Biochemist: The starting design is an 86-residue minibinder against a serine/threonine protein kinase.

Binder: SKELERLIRKYQRVISFLERLIRENPGNKGFVNQLEDMIERLSEAVGKAEVKESTLKKRKEVLLEDVKEYGINPATKKEIKEVFDN

Target: MQEEKKKIVDIKELGLSGGDFNLPLLSQLAGKEIVIREIRFGEGKFGKYAVVKLDSGEEYRTTSEVIMKQLEKMQQVLQDSMVKARVKKVRNYYILD

Structure prediction before any mutation:
Amino acid sequence: MQEEKKKIVDIKELGLSGGDFNLPLLSQLAGKEIVIREIRFGEGKFGKYAVVKLDSGEEYRTTSEVIMKQLEKMQQVLQDSMVKARVKKVRNYYILD
Amino acid sequence: SKELERLIRKYQRVISFLERLIRENPGNKGFVNQLEDMIERLSEAVGKAEVKESTLKKRKEVLLEDVKEYGINPATKKEIKEVFDN
């Protein structure tokens, strides 16, 4: 009589098992200047994301469409340079400035 | 805009789903991290759409409880307050 049965969902189906989701959010660096060394993009279950590797070797993840567009535009520069930027909060979202 | 309103509804549904998963799987930090991601996506969309505060009051209350219950990052707590109080 009871629909108590919970659906068992494999974490792989959610796209949540990758190490990328253990990385801290880039927005935690709001107000700070960073030096970006490498970037990579990924596909999560609920949308695209990016990982930013700093000159320190630290990695941060972001799901901001604004920041991801900025990261896409800097890909060529990152082939032979690093990019210095400040993580800035503008109203309700973050940018690299 | 209609696109942003659709995204807001989608993100709220996903947040509700994640809240259920976290409740059913306490200790799974992956689900909490995904909830943090979705809160940022929702905040970005709400800010861009300038959605009326009253429309999202219940969502704000639930998100503030999530921050307290699941130990969500203080920067995310501040973001929730700023997005839904403005």
């Amino acid at each position: 009589m009871q629909e108590e049965k919970k659906k068992i969902v494999d974490i792989k189906e959610l796209g949540l098992s990758g190490g990328d989701f253990n990385l801290p959010l880039l927005s935690q660096l709001a107000g700070k200047e960073i030096v970006i060394r490498e970037i990579r993009f990924g596909e999560g279950k609920f949308g695209k994301y990016a990982v930013v590797k700093l000159d320190s070797g630290e990695e941060y993840r972001t799901t901001s469409e604004v920041i991801m567009k900025q990261l896409e535009k800097m890909q060529q520069v990152l082939q032979d340079s690093m990019v210095k930027a400040r993580v800035k909060k503008v109203r309700n979202y973050y940018i690299l400035d | 805009s209609k696109e942003l309103e659709r995204l807001i509804r989608k993100y709220q549904r996903v947040i509700s789903f994640l809240e259920r998963l976290i409740r059913e799987n306490p200790g799974n930090k992956g689900f909490v991290n995904q909830l943090e991601d979705m809160i940022e996506r929702l905040s970005e969309a709400v800010g861009k759409a300038e959605v009326k505060e009253s429309t999202l009051k219940k969502r704000k209350e639930v998100l503030l409880e999530d921050v307290k219950e699941y130990g969500i990052n203080p920067a995310t707590k501040k973001e929730i307050k700023e997005v839904f109080d403005n």

How does it sit?

Structural biologist: Every structure and outcome here is computed, with no binding measurements behind it. Binder helix 2 runs across target L14, F21, R61, T63 and Y93, while V14, F17 and L18 of helix 1 cover target F46. Each variant builds on the best design so far, the reference.

Biochemist: Does D37→P/E40→I raise, lower or preserve binding?

Structural biologist: It lowers predicted binding. In helix 2, D37 forms a salt bridge with target R61, and E40 hydrogen-bonds to target S27. The variant has no reliable pose, but both polar groups go, and proline may distort the helix.

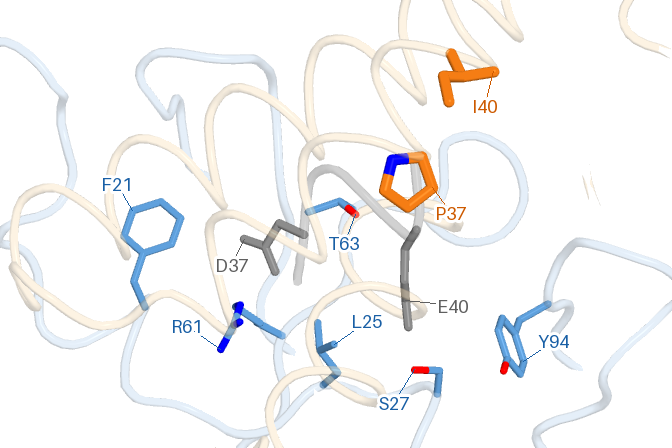
D37→P/E40→I overlaid on the earlier pose near target S27, R61 and T63, with old side chains gray, new ones orange and target residues blue. In every panel, a dashed line is a polar contact in that particular model; the description keeps to bonds found in a majority of the models.

Biochemist: Relative to the reference, would D37→S/K48→R be expected to raise or lower binding?

Structural biologist: Raise it greatly, most likely, so both replacements stay. S37 trades the salt bridge for a hydrogen bond to target R61, fits against F21 and bonds through its backbone to T63. Binder K48 only grazes target V66, whereas arginine lies against V66 and Y93 and pairs with target E65. Either replacement could drive the gain.

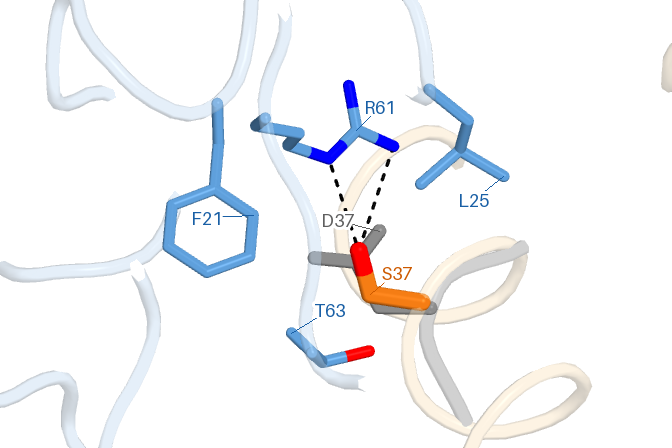
D37→S among target F21, L25, R61 and T63.

Biochemist: Would E24→M/Q34→F/E40→R/E82→D be preferred over the reference?

Structural biologist: No, the reference is predicted to bind far better. Binder E24 has no steady partner, but Q34 touches target L16 and F21, E40 bonds to target T63, and E82 pairs with target K89. The variant cannot be placed confidently; charge reversal at 40 is one suspect.

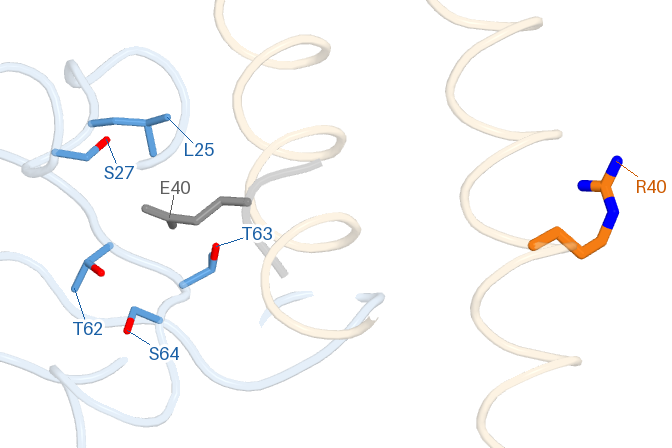
E40→R overlaid on the earlier pose near target S27, T63 and S64.

Biochemist: What does L18→M/N33→K/S37→M/R48→I do to binding?

Structural biologist: It lowers it sharply in the prediction. The replacements alter side chains meeting target F46, F21, R61 and E65, respectively, and no dependable pose emerges. Methionine may crowd the serine's site, and isoleucine cannot form a salt bridge.

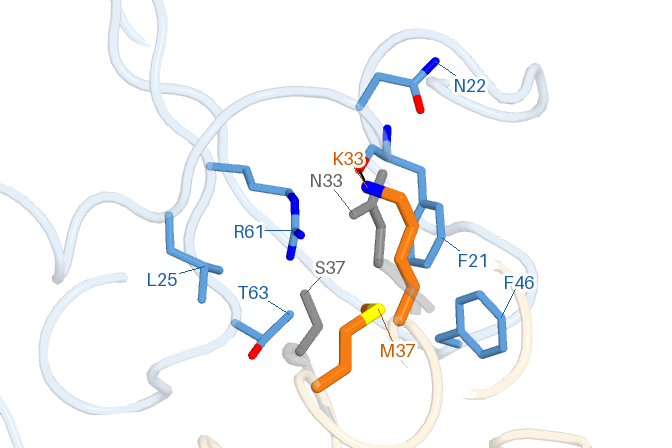
S37→M and N33→K near target F21, R61 and T63.

Biochemist: Should G27→K raise or lower binding?

Structural biologist: Neither; predicted binding is about the same, and the reference stands. Neither residue at this loop position holds onto the target, although binder F31 regains a contact with target L14.

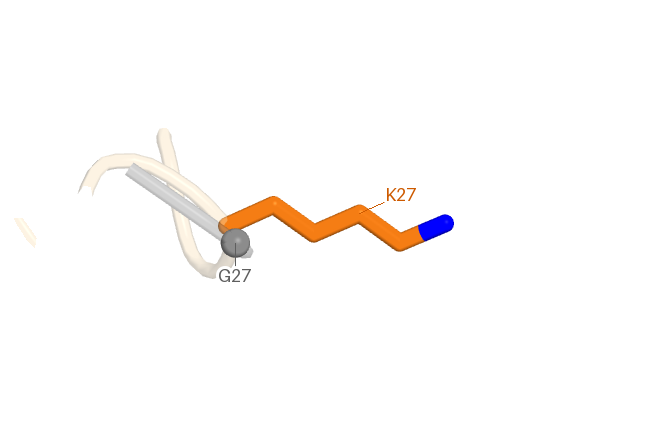
G27→K, with no target residue near enough to draw.

Biochemist: Would P26→K/N28→E/D66→L be preferred?

Structural biologist: Yes, it is predicted to bind better and becomes the reference. None of the old residues has a steady contact, nor does K26. But loop residue E28 forms a salt bridge with target K12, and L66 in helix 3 rests on target K45. The pose shifts: binder K29 bonds backbone to backbone with target K12, while helix 1 leaves target F46. No single replacement can be credited.

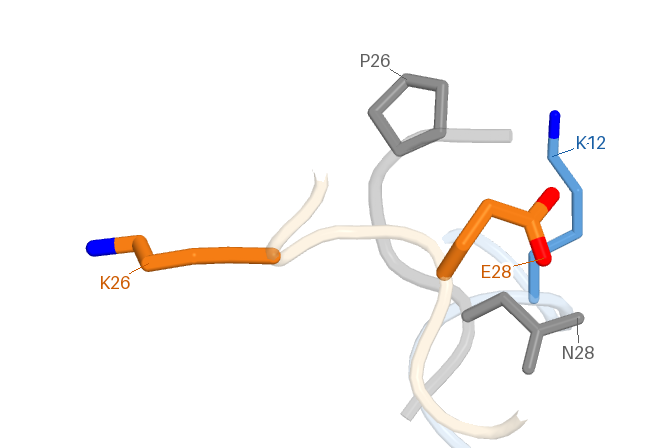
N28→E and P26→K with target K12.

Biochemist: Does E28→Y/E36→L/S43→N/R59→K raise, lower or preserve binding?

Structural biologist: It lowers modelled binding greatly. Binder E28 and E36 pair with target K12 and R61, while S43 brushes target N92 and R59 leans on target F46. The variant's pose is uncertain, but removing both acids plausibly hurts.

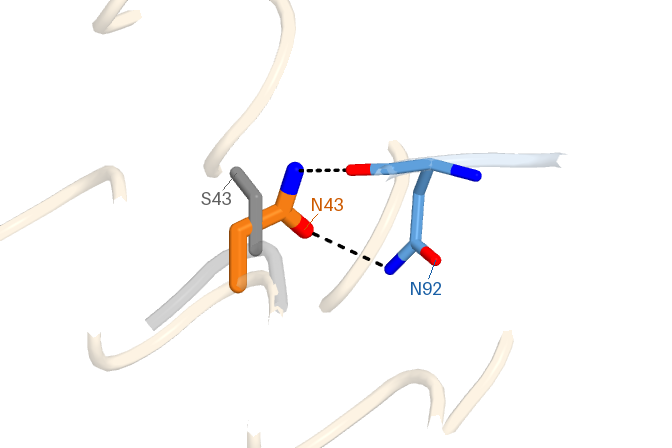
S43→N beside target N92.

Biochemist: Which way would R59→A be expected to move binding?

Structural biologist: Up, most likely, and it is carried forward. Alanine in helix 3 still touches target F46, and binder L42 and K58 join it. Binder S37 loses contact with that ring, and R41 stops packing against target T63. A small side chain may let the helices close around F46.

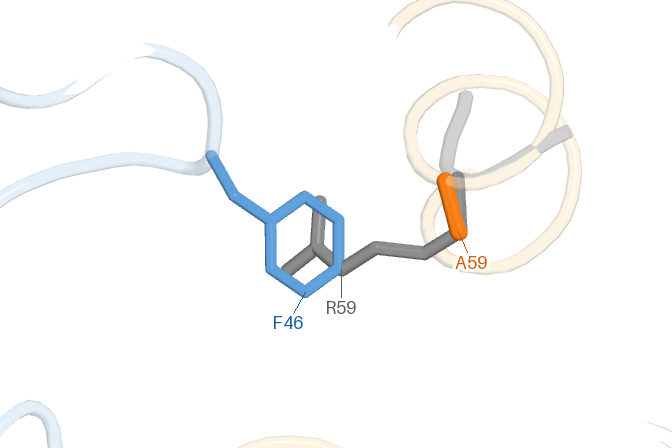
R59→A beside target F46.

Biochemist: Would L66→I/E69→K beat the reference?

Structural biologist: No, the reference is expected to bind better. Both helix 3 positions let go of target K45, losing leucine's packing and glutamate's salt bridge; the new lysine may be repelled. Binder E28 also loses target K12.

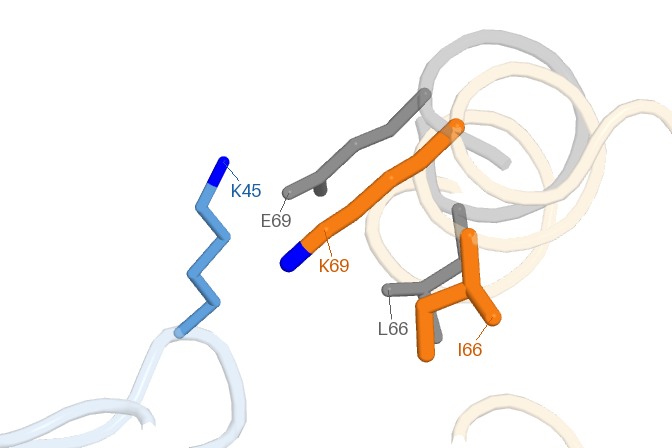
L66→I/E69→K with target K45.

Biochemist: How does V46→P/K58→R affect binding?

Structural biologist: It lowers predicted binding. Binder V46 skims target N92, while proline has no steady contact; R58 keeps the lysine's contact with target F46. Binder R48 slips off target Y93, perhaps because proline disturbs helix 2.

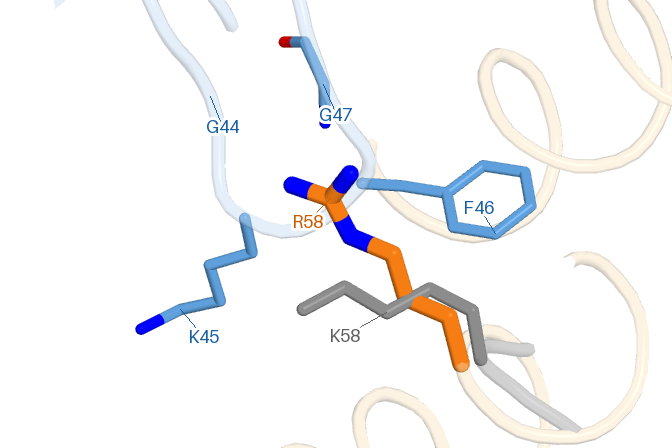
K58→R near target K45, F46 and G47.

Biochemist: Would G27→K/G30→A/R41→K/K81→E raise or lower binding?

Structural biologist: Raise it, by prediction, giving a new reference. K27 keeps a backbone bond to target E13 and adds packing there. Like arginine, K41 pairs with target E65 and bonds to the T63 backbone, but it exchanges bonds to the target F46 and K48 backbones for packing on G47 and T63. Binder A30 remains marginal and position 81 unengaged. The contributions are inseparable, and G27→K alone is neutral in the earlier pose.

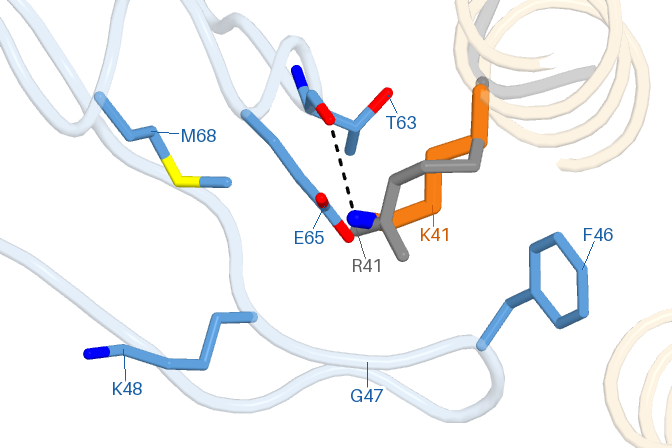
R41→K among target F46, G47, T63 and E65.

Biochemist: Is E28→D/Q34→E/S43→L/L66→T preferable to the reference?

Structural biologist: No, the reference has better computed binding. The shorter D28 touches target K12 without the salt bridge, and T66 hardly reaches target K45. E34 leaves target F21 to pair with K45, and L43 adds packing on target N92, apparently too little compensation.

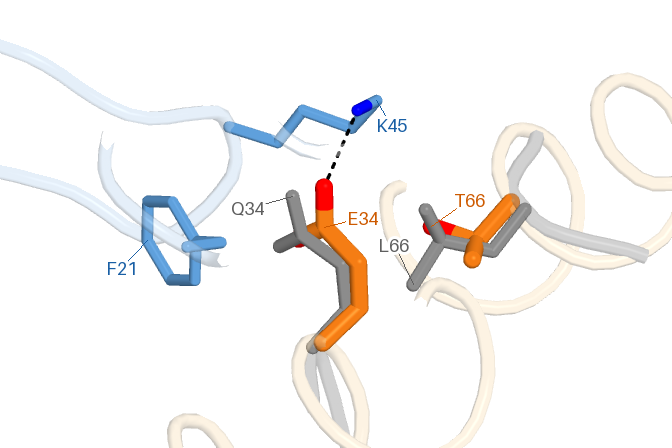
Q34→E and L66→T with target F21 and K45.

Biochemist: Does E44→V/R48→L/T55→L/V62→Q raise, lower or preserve binding?

Structural biologist: It lowers predicted binding steeply. Binder E44 hydrogen-bonds to target S64 and the backbones of E65 and V66, which valine's side chain cannot do. L48 keeps target V66 but loses Y93. L55 gains packing on target F46 and Q62 retains target K45 and F46, so the lost polar network is a likelier cause.

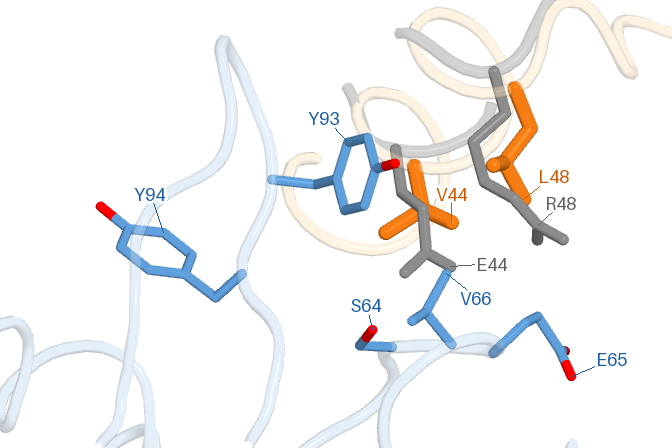
E44→V and R48→L near target S64, E65, V66 and Y93.

Biochemist: Would L42→A/S43→K/V62→I/E69→K be expected to strengthen or weaken binding?

Structural biologist: Weaken it greatly, most likely. A42 no longer reaches target F46, and K43 touches target N92 without the former backbone bond. I62 keeps target F46 but loses K45, as does K69 its salt bridge to that lysine. The hold on this target loop seems to loosen from several sides.

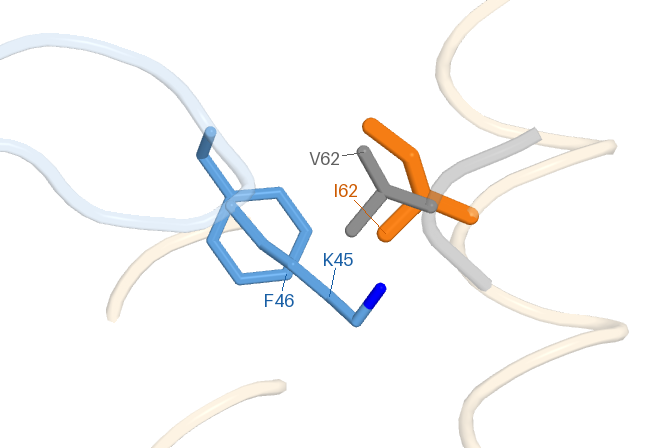
V62→I beside target K45 and F46.

Biochemist: Would K29→I/A59→Q be preferred?

Structural biologist: No, the reference is modelled to bind better. I29 still touches target E13 and G15 but loses L14 and the backbone bond to K12. Q59 only grazes target F46, and binder L42 loses that ring, consistent with little room at 59.

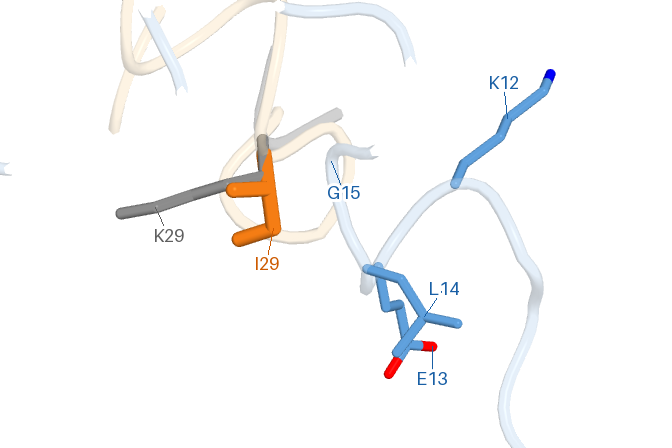
K29→I near target K12, E13, L14 and G15.

Biochemist: What does E40→L do to binding?

Structural biologist: It lowers it in the prediction. Glutamate hydrogen-bonds to the target T63 side chain and the backbones of T63 and S64. Leucine merely lies against them, suggesting that nonpolar contact cannot replace those bonds.

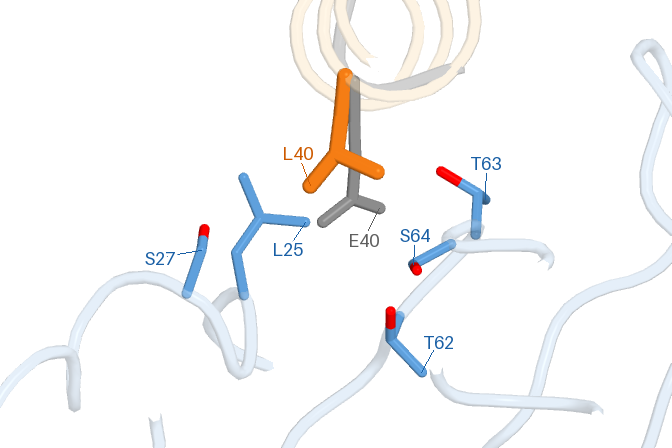
E40→L near target T62, T63 and S64.

Biochemist: Should E28→M/Q34→M/E36→P/E65→K raise or lower binding?

Structural biologist: Lower it greatly, the predictions say. M28 touches target K12 and E13 and P36 touches target L25, but the salt bridges to K12 and R61 vanish, as do backbone bonds from binder K27 and K29. M34 keeps target F21, and binder position 65 loses a faint contact with target K45. Proline may also strain helix 2.

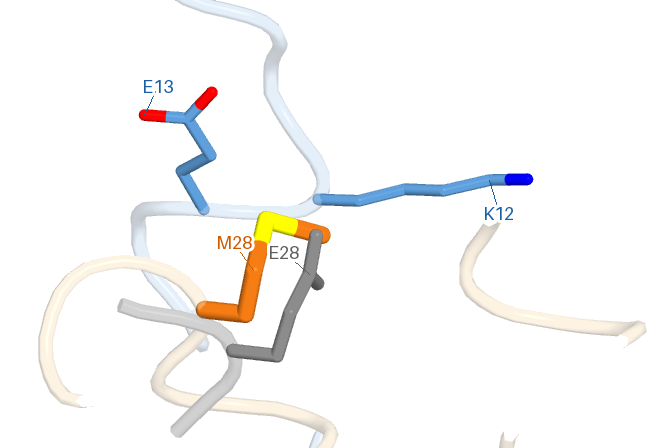
E28→M beside target K12 and E13.

Biochemist: Would S37→I be preferred over the reference?

Structural biologist: No, the reference is predicted to bind far better. Isoleucine touches target F21, R61 and T63 but loses the hydrogen bonds that serine makes. Binder K41 loses its salt bridge to target E65, which R48 picks up, and L42 leaves target F46. The branched side chain may nudge helix 2 out of place.

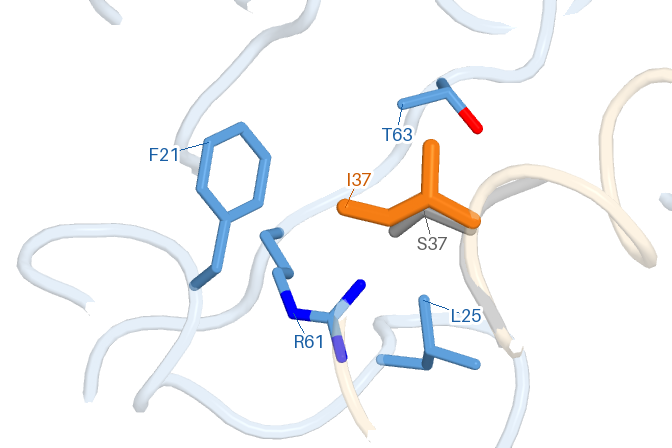
S37→I among target F21, R61 and T63.

Biochemist: Which design comes out best overall?

Structural biologist: The one carrying P26→K/G27→K/N28→E/G30→A/D37→S/R41→K/K48→R/R59→A/D66→L/K81→E. It is predicted to bind far better than the start, with a confidently modelled interface.

Its sequence: SKELERLIRKYQRVISFLERLIRENKKEKAFVNQLESMIEKLSEAVGRAEVKESTLKKAKEVLLELVKEYGINPATKKEIEEVFDN

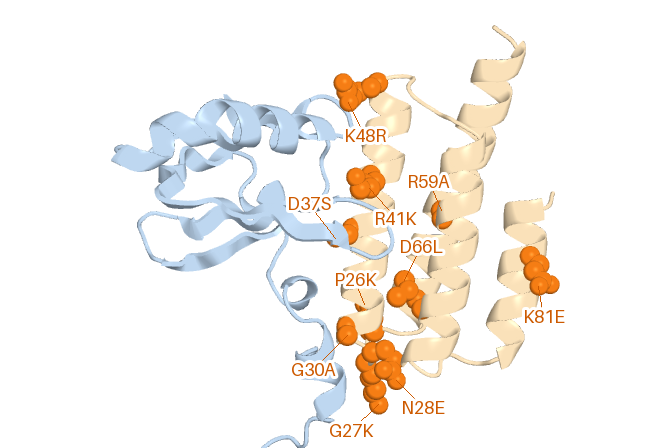
The final complex, with the target pale blue, the binder pale orange and side chains that differ from the start as orange spheres.

Biochemist: What does this target want from a binder?

Structural biologist: The predictions favor a polar face on helix 2 along target R61 to V66: a small hydrogen-bonding serine at 37, glutamates at 36, 40 and 44, and basic residues at 41 and 48. They favor enclosing target F46 with binder M38, L42, K58, V62 and a small A59. Target K45 suits binder L66 and E69, while target K12 and E13 suit an acidic E28 flanked by backbone bonds.

The evidence is cleanest for binder S37, E40 and A59, which single replacements isolate; the rest relies on combined replacements and modelled contacts. The predictions disfavor bulk at 37 or 59, proline in helix 2, lysine facing target K45, and nonpolar replacements for the glutamates that bond to the target.